# Side-chain substitutions in a minibinder against a Geobacillus PIN domain protein

A protein surface that mixes β-strands with helices poses two chemical problems. Exposed backbone groups need hydrogen-bond partners in the proper geometry, while the aromatic, aliphatic and charged side chains around them need neighbors of matching shape and polarity. The target here, a PIN domain-containing protein from Geobacillus, presented such a surface to a 77-residue minibinder. Binding was never measured; all structures and effects described are computational predictions.

Target sequence: MNYPSKRNKLQIFYNNSIDRYNEFLSALRQHFHIEFLTTDAYIQDLALAQMRLFQLEAYDALHYAIATYHHYDYFATLDGDFVHALYNQDLDLAPITKIVKIA

Starting binder sequence: MELIAIRLNLDDDDEDEADEFLELAIEYFVDFANDIRELRRRRRDDDDDDDDDDYYFSDLFDFMANRLSVVIKFERQ

Predicted starting complex, target first:
Amino acid sequence: MNYPSKRNKLQIFYNNSIDRYNEFLSALRQHFHIEFLTTDAYIQDLALAQMRLFQLEAYDALHYAIATYHHYDYFATLDGDFVHALYNQDLDLAPITKIVKIA
Amino acid sequence: MELIAIRLNLDDDDEDEADEFLELAIEYFVDFANDIRELRRRRRDDDDDDDDDDYYFSDLFDFMANRLSVVIKFERQ
């Protein structure tokens, strides 16, 4: 009994959160040109090197590697732990991508 | 694995315009993050068992974090 009730609450939570995510993307597209960048084998190897250098989790290292490979100016993340990891490193040797903490 | 990329087209080297677009993009991300946190708080208020809520939020967060890190590039003319 309780398990089906919790699954229904989970469905509602996921549906609402996904709807808010899609609204967020729609709002961004109204003001900005959005692309979705992906990885390849070279970028994945770069991410492994960045894990060694900055002790980033793999997910964060892949995002940072994508950003640096494509020479983007700013990297915005909602993960405060990610910002602390990079901020406490000597990033003067890092690519031109700048780190901006959001929330 | 995908990353959201924003390109800003600037006709000249105007740092004030670039800062305004960056602040707007950050505002949308902060508003979205607050919306998700509010949805999580409402579930916790309805249910004192937050172990299940933390697990479900982690799954959704992993999906959205693949899309929540954003790179911004200024395109010069």
């Amino acid at each position: 009994m309780n398990y089906p009730s919790k699954r229904n609450k989970l469905q509602i939570f996921y549906n609402n959160s996904i709807d808010r995510y899609n609204e967020f993307l729609s709002a961004l597209r109204q003001h900005f040109h959005i692309e979705f960048l992906t990885t390849d084998a070279y970028i994945q190897d770069l991410a492994l090197a960045q894990m060694r250098l900055f002790q980033l989790e793999a997910y964060d290292a892949l995002h940072y590697a994508i950003a640096t490979y494509h020479h983007y100016d700013y990297f915005a993340t909602l993960d405060g732990d990610f910002v602390h990891a990079l901020y406490n490193q000597d990033l003067d040797l890092a690519p031109i991508t700048k780190i901006v903490k959001i929330a | 694995m995908e990353l959201i990329a924003i390109r800003l087209n600037l006709d000249d080297d105007d740092e004030d315009e670039a800062d305004e677009f960056l602040e707007l993009a950050i505002e949308y991300f902060v508003d979205f993050a607050n919306d998700i946190r509010e949805l999580r708080r409402r579930r916790r208020d309805d249910d004192d068992d937050d172990d299940d809520d933390d697990y479900y939020f982690s799954d959704l967060f992993d999906f959205m974090a693949n899309r929540l890190s954003v790179v911004i590039k200024f395109e010069r003319q």

In the starting model, binder strand 1 paired with target H33, E35 and L37, and strand 2 with target D73, Y74 and A76. The binder's two helices lay against the target's helical surface. Below, residues belong to the binder unless assigned to the target.

Each mutant was made from the baseline, the best design so far, and compared with it. Substitutions were carried forward only when predicted binding improved.

## Y56F

Y56F, in helix 2, left predicted binding about the same. Tyrosine had rested against target L10, and phenylalanine kept that contact while also reaching target Y14. Nearby, D50 gained a salt bridge to target K6. The hydroxyl appeared dispensable.

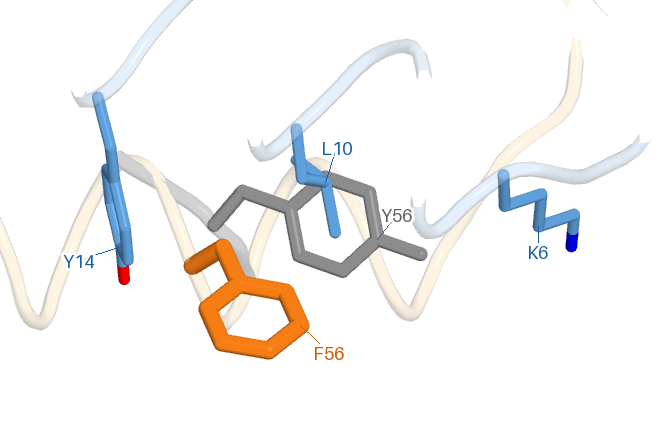
Y56F beside target K6, L10 and Y14, with the old side chain in gray, the new one in orange and target residues in blue. In every panel, a dashed line is a polar contact in that particular model; the text follows the consensus of the predictions, so the two can differ.

## N66R

The helix 2 substitution N66R was computed to be neutral. Arginine preserved the asparagine's packing against target Y59 and added a hydrogen bond, involving backbone, with target H63. Neither this bond nor the new positive charge brought a discernible advantage.

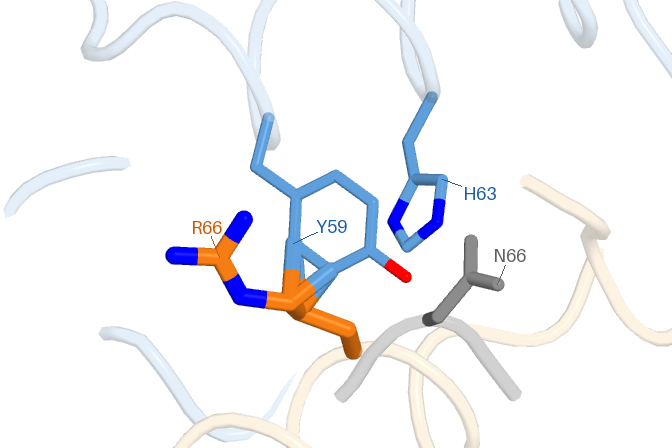
N66R with target Y59 and H63.

## I36K

I36K, in helix 1, was predicted to impair binding. Isoleucine had packed against target S17, whereas the mutant could not be placed reliably on the target. Burying a charged amine where a hydrocarbon had sat may have been costly, although no dependable structure was available to confirm this.

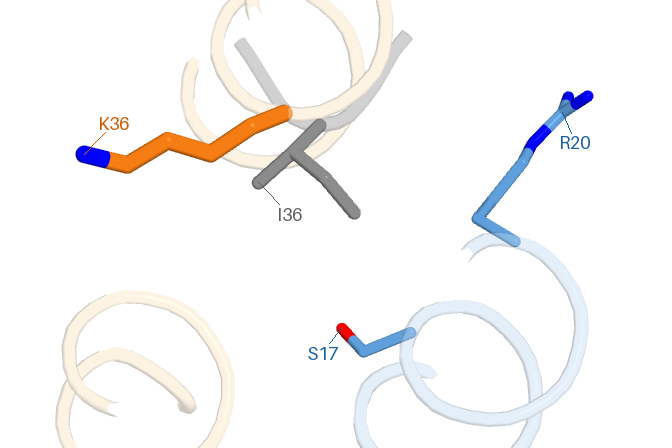
I36K near target S17 and R20.

## A5E, L24P and F29Y

Combining A5E in strand 1 with L24P and F29Y in helix 1 gave a predicted loss. A5 had paired with the backbone of target E35, L24 had touched target H31 and F32, and F29 had nestled among target F24, L28, A76 and I102. The mutant's binding mode was uncertain. Glutamate could have repelled target E35, proline could have disrupted the helix, and tyrosine could have buried a hydroxyl, but these effects were not separable.

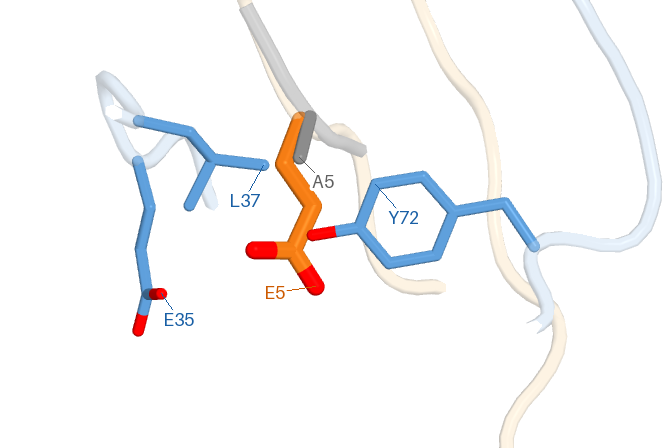
A5E with target E35, L37 and Y72.

## L24F, F57Y and R67E

Computed binding held steady with L24F in helix 1 and F57Y and R67E in helix 2. F24 covered target H31 and F32 as leucine had, and Y57 reached target L10 and F13, where phenylalanine had made no lasting contact. E67 gave up most of the arginine's packing against target Y21. These changes may have offset one another.

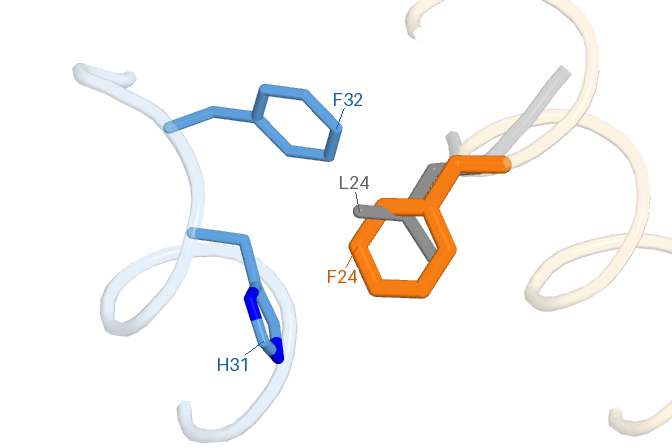
L24F next to target H31 and F32.

## K73R

K73R, in strand 2, made no appreciable difference to predicted binding. Both basic side chains lay against target Y72, and arginine added a hydrogen bond to the backbone of target H70. Such a bond competes with water, which may explain its lack of effect.

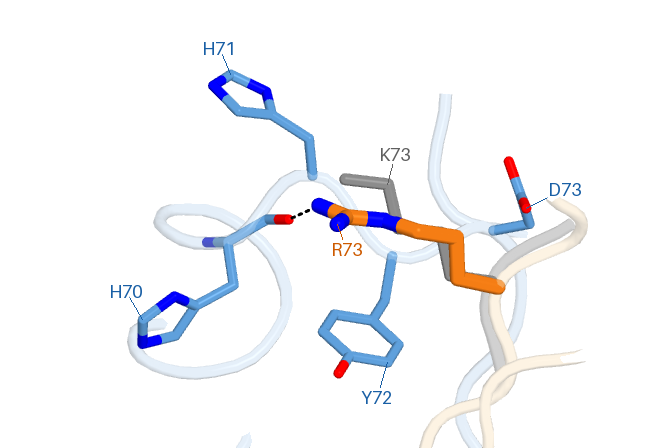
K73R with target H70, H71, Y72 and D73.

## E2K

The charge reversal E2K, in the N-terminal loop, was neutral in the prediction. Lysine leaned on target F36 just as glutamate had, suggesting that this contact relied on the methylene groups common to both and little on charge.

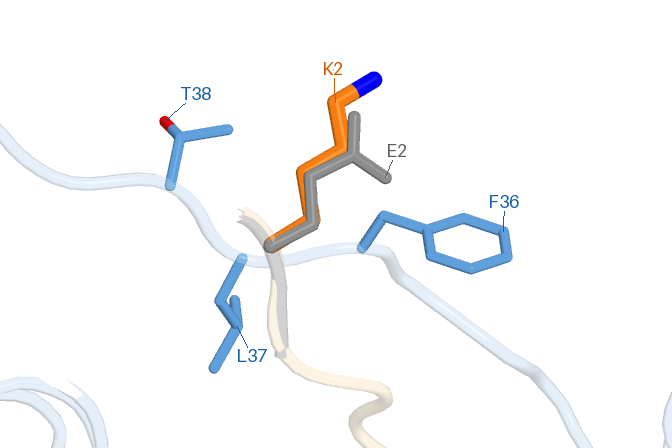
E2K alongside target F36, L37 and T38.

## E2K, V71Y and I72L

E2K together with the strand 2 substitutions V71Y and I72L left computed binding essentially unchanged. The binder nevertheless shifted. V71 had packed against target A67, Y72 and F75, and I72 had paired with the backbone of target D73 and Y74. Now Y71 paired with target E35, L72 met target L28 and F32, and K2 formed a salt bridge with target E57. Strand 2 thus took over partners of strand 1, possibly because tyrosine was too bulky for the valine's site.

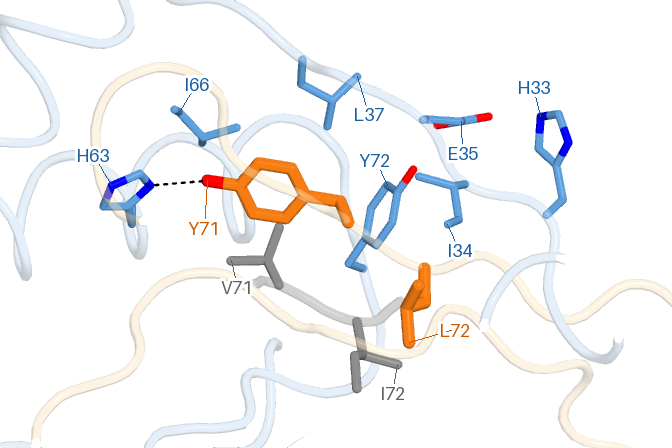
V71Y and I72L near target E35, L37 and Y72, with the old binder superimposed on the new pose.

## I6V, A25L and L60I

Neither a gain nor a loss was predicted for I6V in strand 1, A25L in helix 1 and L60I in helix 2. The shorter V6 kept target F32 but no longer reached target L28. Position 25 still touched target F32, and position 60 target F13 and Y14. All three stayed aliphatic, which probably accounted for the tolerance.

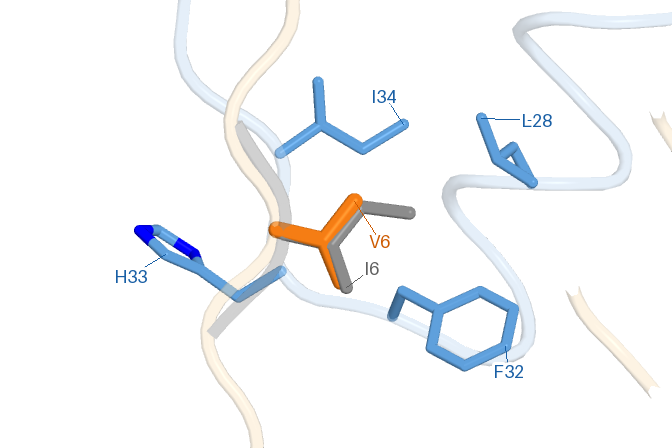
I6V with target L28, F32, H33 and I34.

## I4T, L22N and D59E

Computed binding went down with I4T in strand 1, L22N in helix 1 and D59E in helix 2. I4 had packed against target F36 and L22 against target Y74, while D59 had only grazed target Y14. No trustworthy arrangement emerged for the mutant. Giving aromatic rings smaller, polar partners was a plausible cause, though no substitution was tested alone.

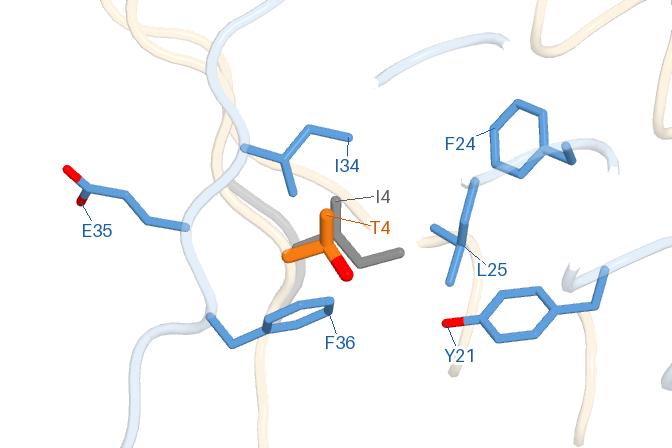
I4T among target F24, I34, E35 and F36.

## R7K, D62N and R67H

R7K in strand 1, with D62N and R67H in helix 2, was computed to match the baseline. Lysine retained the backbone pairing with target H33 and the salt bridge to target E35, but lost the hydrogen bond to target Y72, which therefore seemed expendable. Position 62 made no persistent contact in either form, and H67 left target Y21 to brush target D79.

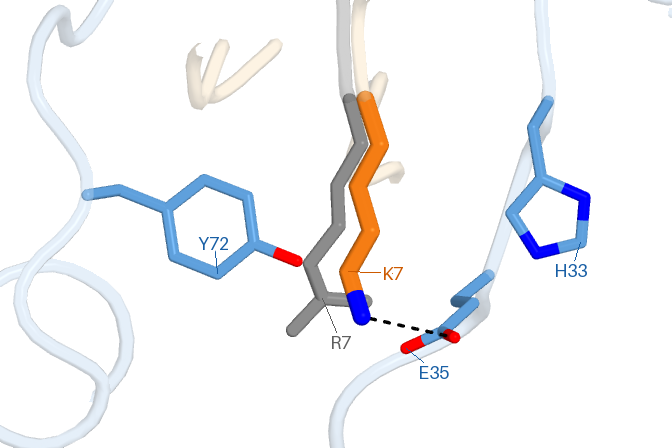
R7K with target H33, E35 and Y72.

## I26L, Y56R and R67K

Predicted binding stayed level with I26L in helix 1 and Y56R and R67K in helix 2. L26 lost the isoleucine's packing against target V100 and I102, and R56 let go of target L10. K67 exchanged target Y21 for target Y59 and formed salt bridges with target E57 and D79. The new charge pairing may have compensated for the lost nonpolar contact.

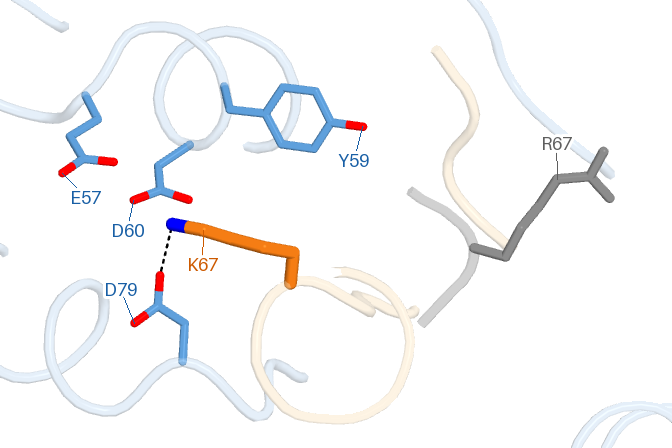
R67K with target E57, Y59, D60 and D79, the old binder overlaid on the new pose.

## N9E, L10F and F29I

N9E and L10F in strand 1, with F29I in helix 1, were predicted to improve binding. Positions 9 and 10 had no stable target contact before or after. F29 had touched target F24, L28, A76 and I102, of which isoleucine kept only F24. Elsewhere, I26 gained target I99 and R37 gained target I96, while V30 and Y56 lost their packing.

A smaller residue at 29 may have let the helix settle differently, but the contacts did not clearly explain the gain or single out its source. All three substitutions entered the baseline.

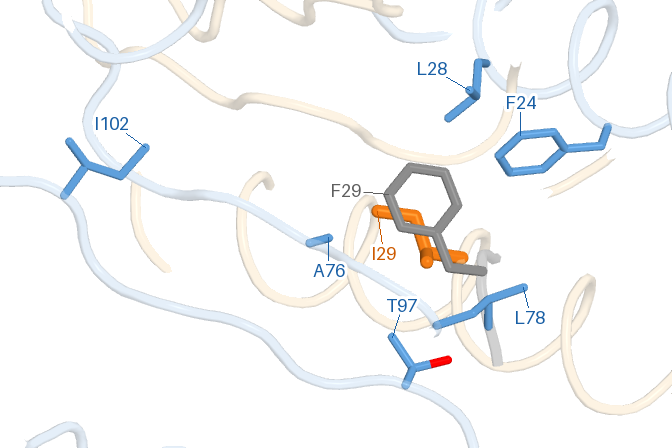
F29I with target F24, L28, A76 and I102.

## I6V, A33M and R37F

I6V in strand 1, combined with A33M and R37F in helix 1, was computed to be unfavorable. V6 again lost target L28, M33 kept the alanine's contact with target L78, and F37 lacked the arginine's contact with target I96. I26 also parted from target I99, and L68 from target L78. Because I6V had been tolerated earlier, the helix substitutions were likelier causes, although the background differed.

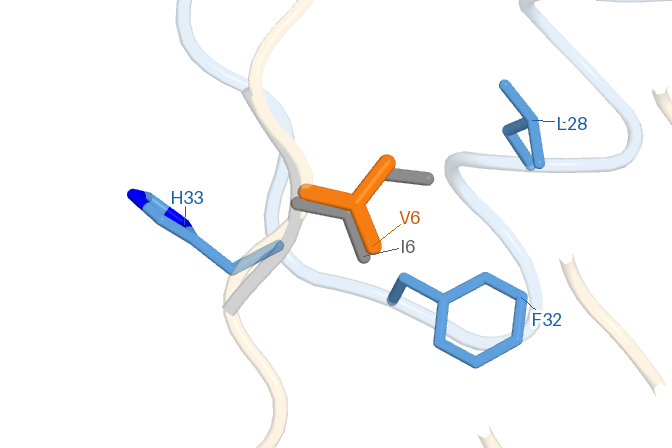
I6V beside target L28, F32 and H33.

## L39Q, S69E and I72L

A predicted loss followed L39Q in helix 1 with S69E and I72L in strand 2. Q39 kept target F13 but traded packing against target N16 for a hydrogen bond to target S17, and L72 preserved the backbone pairing. S69 had hydrogen-bonded to target H63; glutamate bonded to target T77 instead and brought its negative charge close to target D60. Repulsion there may have contributed, as may the greater polarity at position 39.

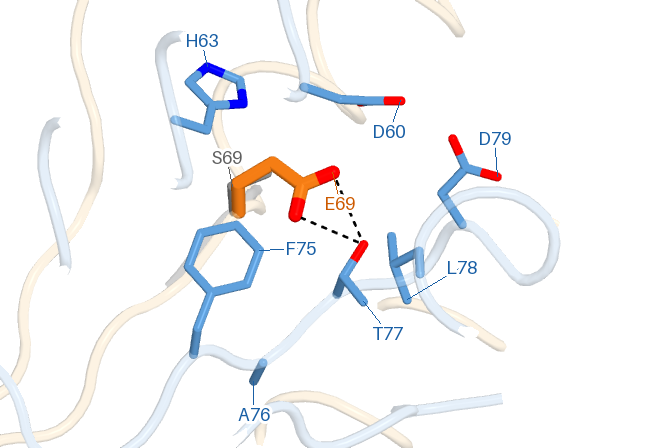
S69E with target D60, H63, F75 and T77.

## F21W, L60F and L68N

F21W in helix 1, L60F in helix 2 and L68N in the following loop had little net effect on computed binding. W21 stayed on target F32. F60 reached target F13, Y14 and S17, whereas leucine had no steady partner in this baseline. N68 kept target L78 but lost target F24, so packing added in one place was perhaps forfeited in another.

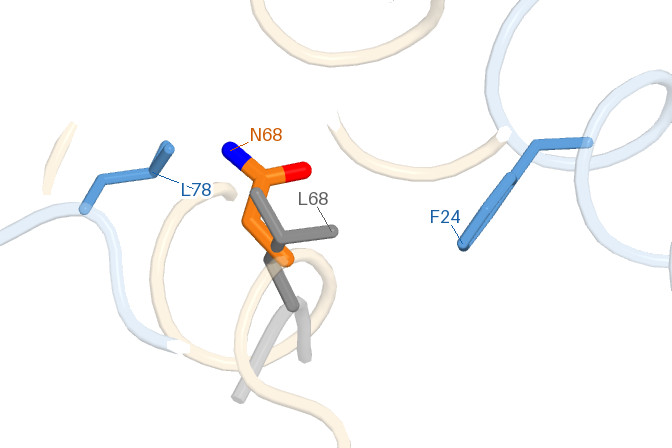
L68N near target F24 and L78.

## V71A

V71A, in strand 2, produced a large predicted gain and joined the baseline. Valine had contacted target A67, Y72 and F75, while alanine touched only target Y72. The N-terminus also rearranged: M1 lost its packing against target Y59 and H63, M1 and E2 gained backbone-mediated hydrogen bonds with target H63, and E2 reached target T38.

Here the effect belonged to a single substitution. The branched valine may have crowded the site, with alanine allowing the strands to seat better. That interpretation also fitted the earlier mutant containing V71Y, which maintained predicted binding but in a shifted pose.

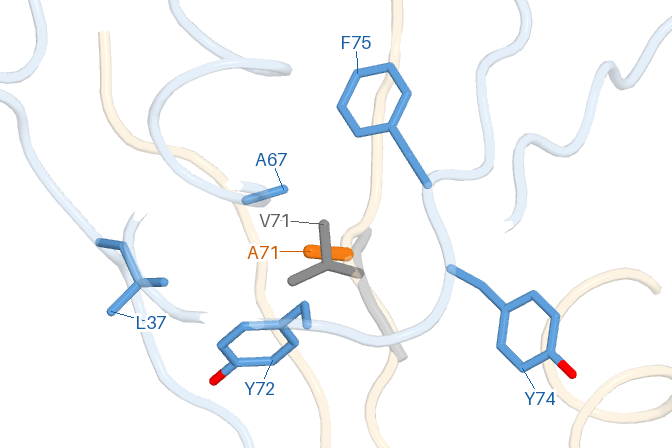
V71A with target L37, A67, Y72 and F75.

## L22F, Y28E and D46S

Computed binding went up with L22F, Y28E and D46S, all in helix 1, and they were carried forward. F22 kept the leucine's contact with target Y74 and extended to target V100. E28 lay against target F24, A27 and L28 as tyrosine had, presumably through its methylene groups. S46 lost the aspartate's backbone-mediated hydrogen bond with target K9 and scarcely reached that residue. Broader nonpolar packing at position 22 was one possible explanation, but its contribution was not isolated.

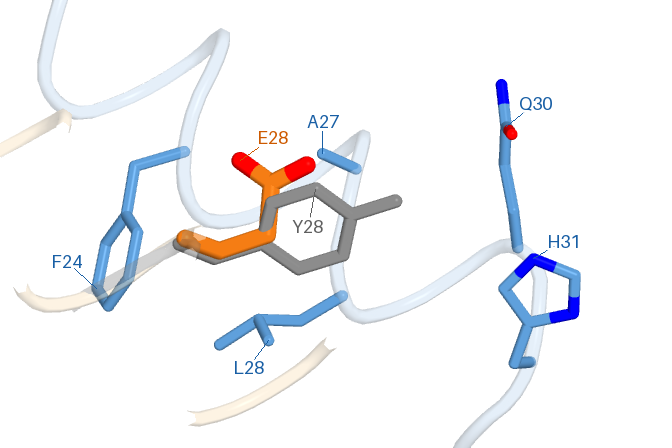
Y28E with target F24, A27, L28 and H31.

## The final design and the target's preferences

The best design carried N9E, L10F, L22F, Y28E, F29I, D46S and V71A. It was predicted to bind far better than the starting binder, and its interface was modelled with confidence.

Final binder sequence: MELIAIRLEFDDDDEDEADEFFELAIEEIVDFANDIRELRRRRRDSDDDDDDDDYYFSDLFDFMANRLSVAIKFERQ

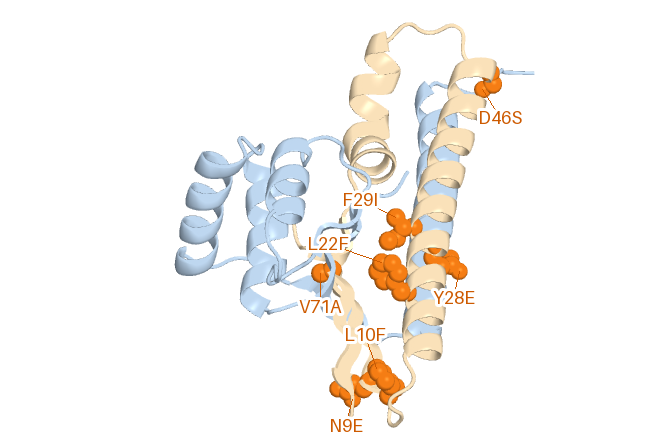
The final complex, with the target in pale blue, the binder in pale orange and side chains that differ from the start as orange spheres.

The predictions favored an interface built on backbone pairing: L3, A5 and R7 with target L37, E35 and H33, and L68, V70 and I72 with target L78, A76, Y74 and D73. Within this framework, the clearest preference was for a small side chain, alanine, at position 71. Either arginine or lysine at position 7 supplied the salt bridge to target E35.

Around the strands, the models favored nonpolar side chains: I4 against target F36, positions 6, 8, 21 and 25 around target F32, F22 against target Y74 and V100, and I29, F32, I36 and L39 along the target helix spanning F13 to F24. D35 and D49 paired with target R20 and K6, and R67 with target E57, D60 and D79, although mutants with varied charges at position 67 were tolerated.

The predictions argued against lysine at position 36. Less directly, because the evidence came from combined substitutions, they disfavored polar residues at 4 and 22, acidic residues near target E35 or D60, and proline in helix 1. Added contacts often left computed binding unchanged, and the largest predicted gain came from making a side chain smaller.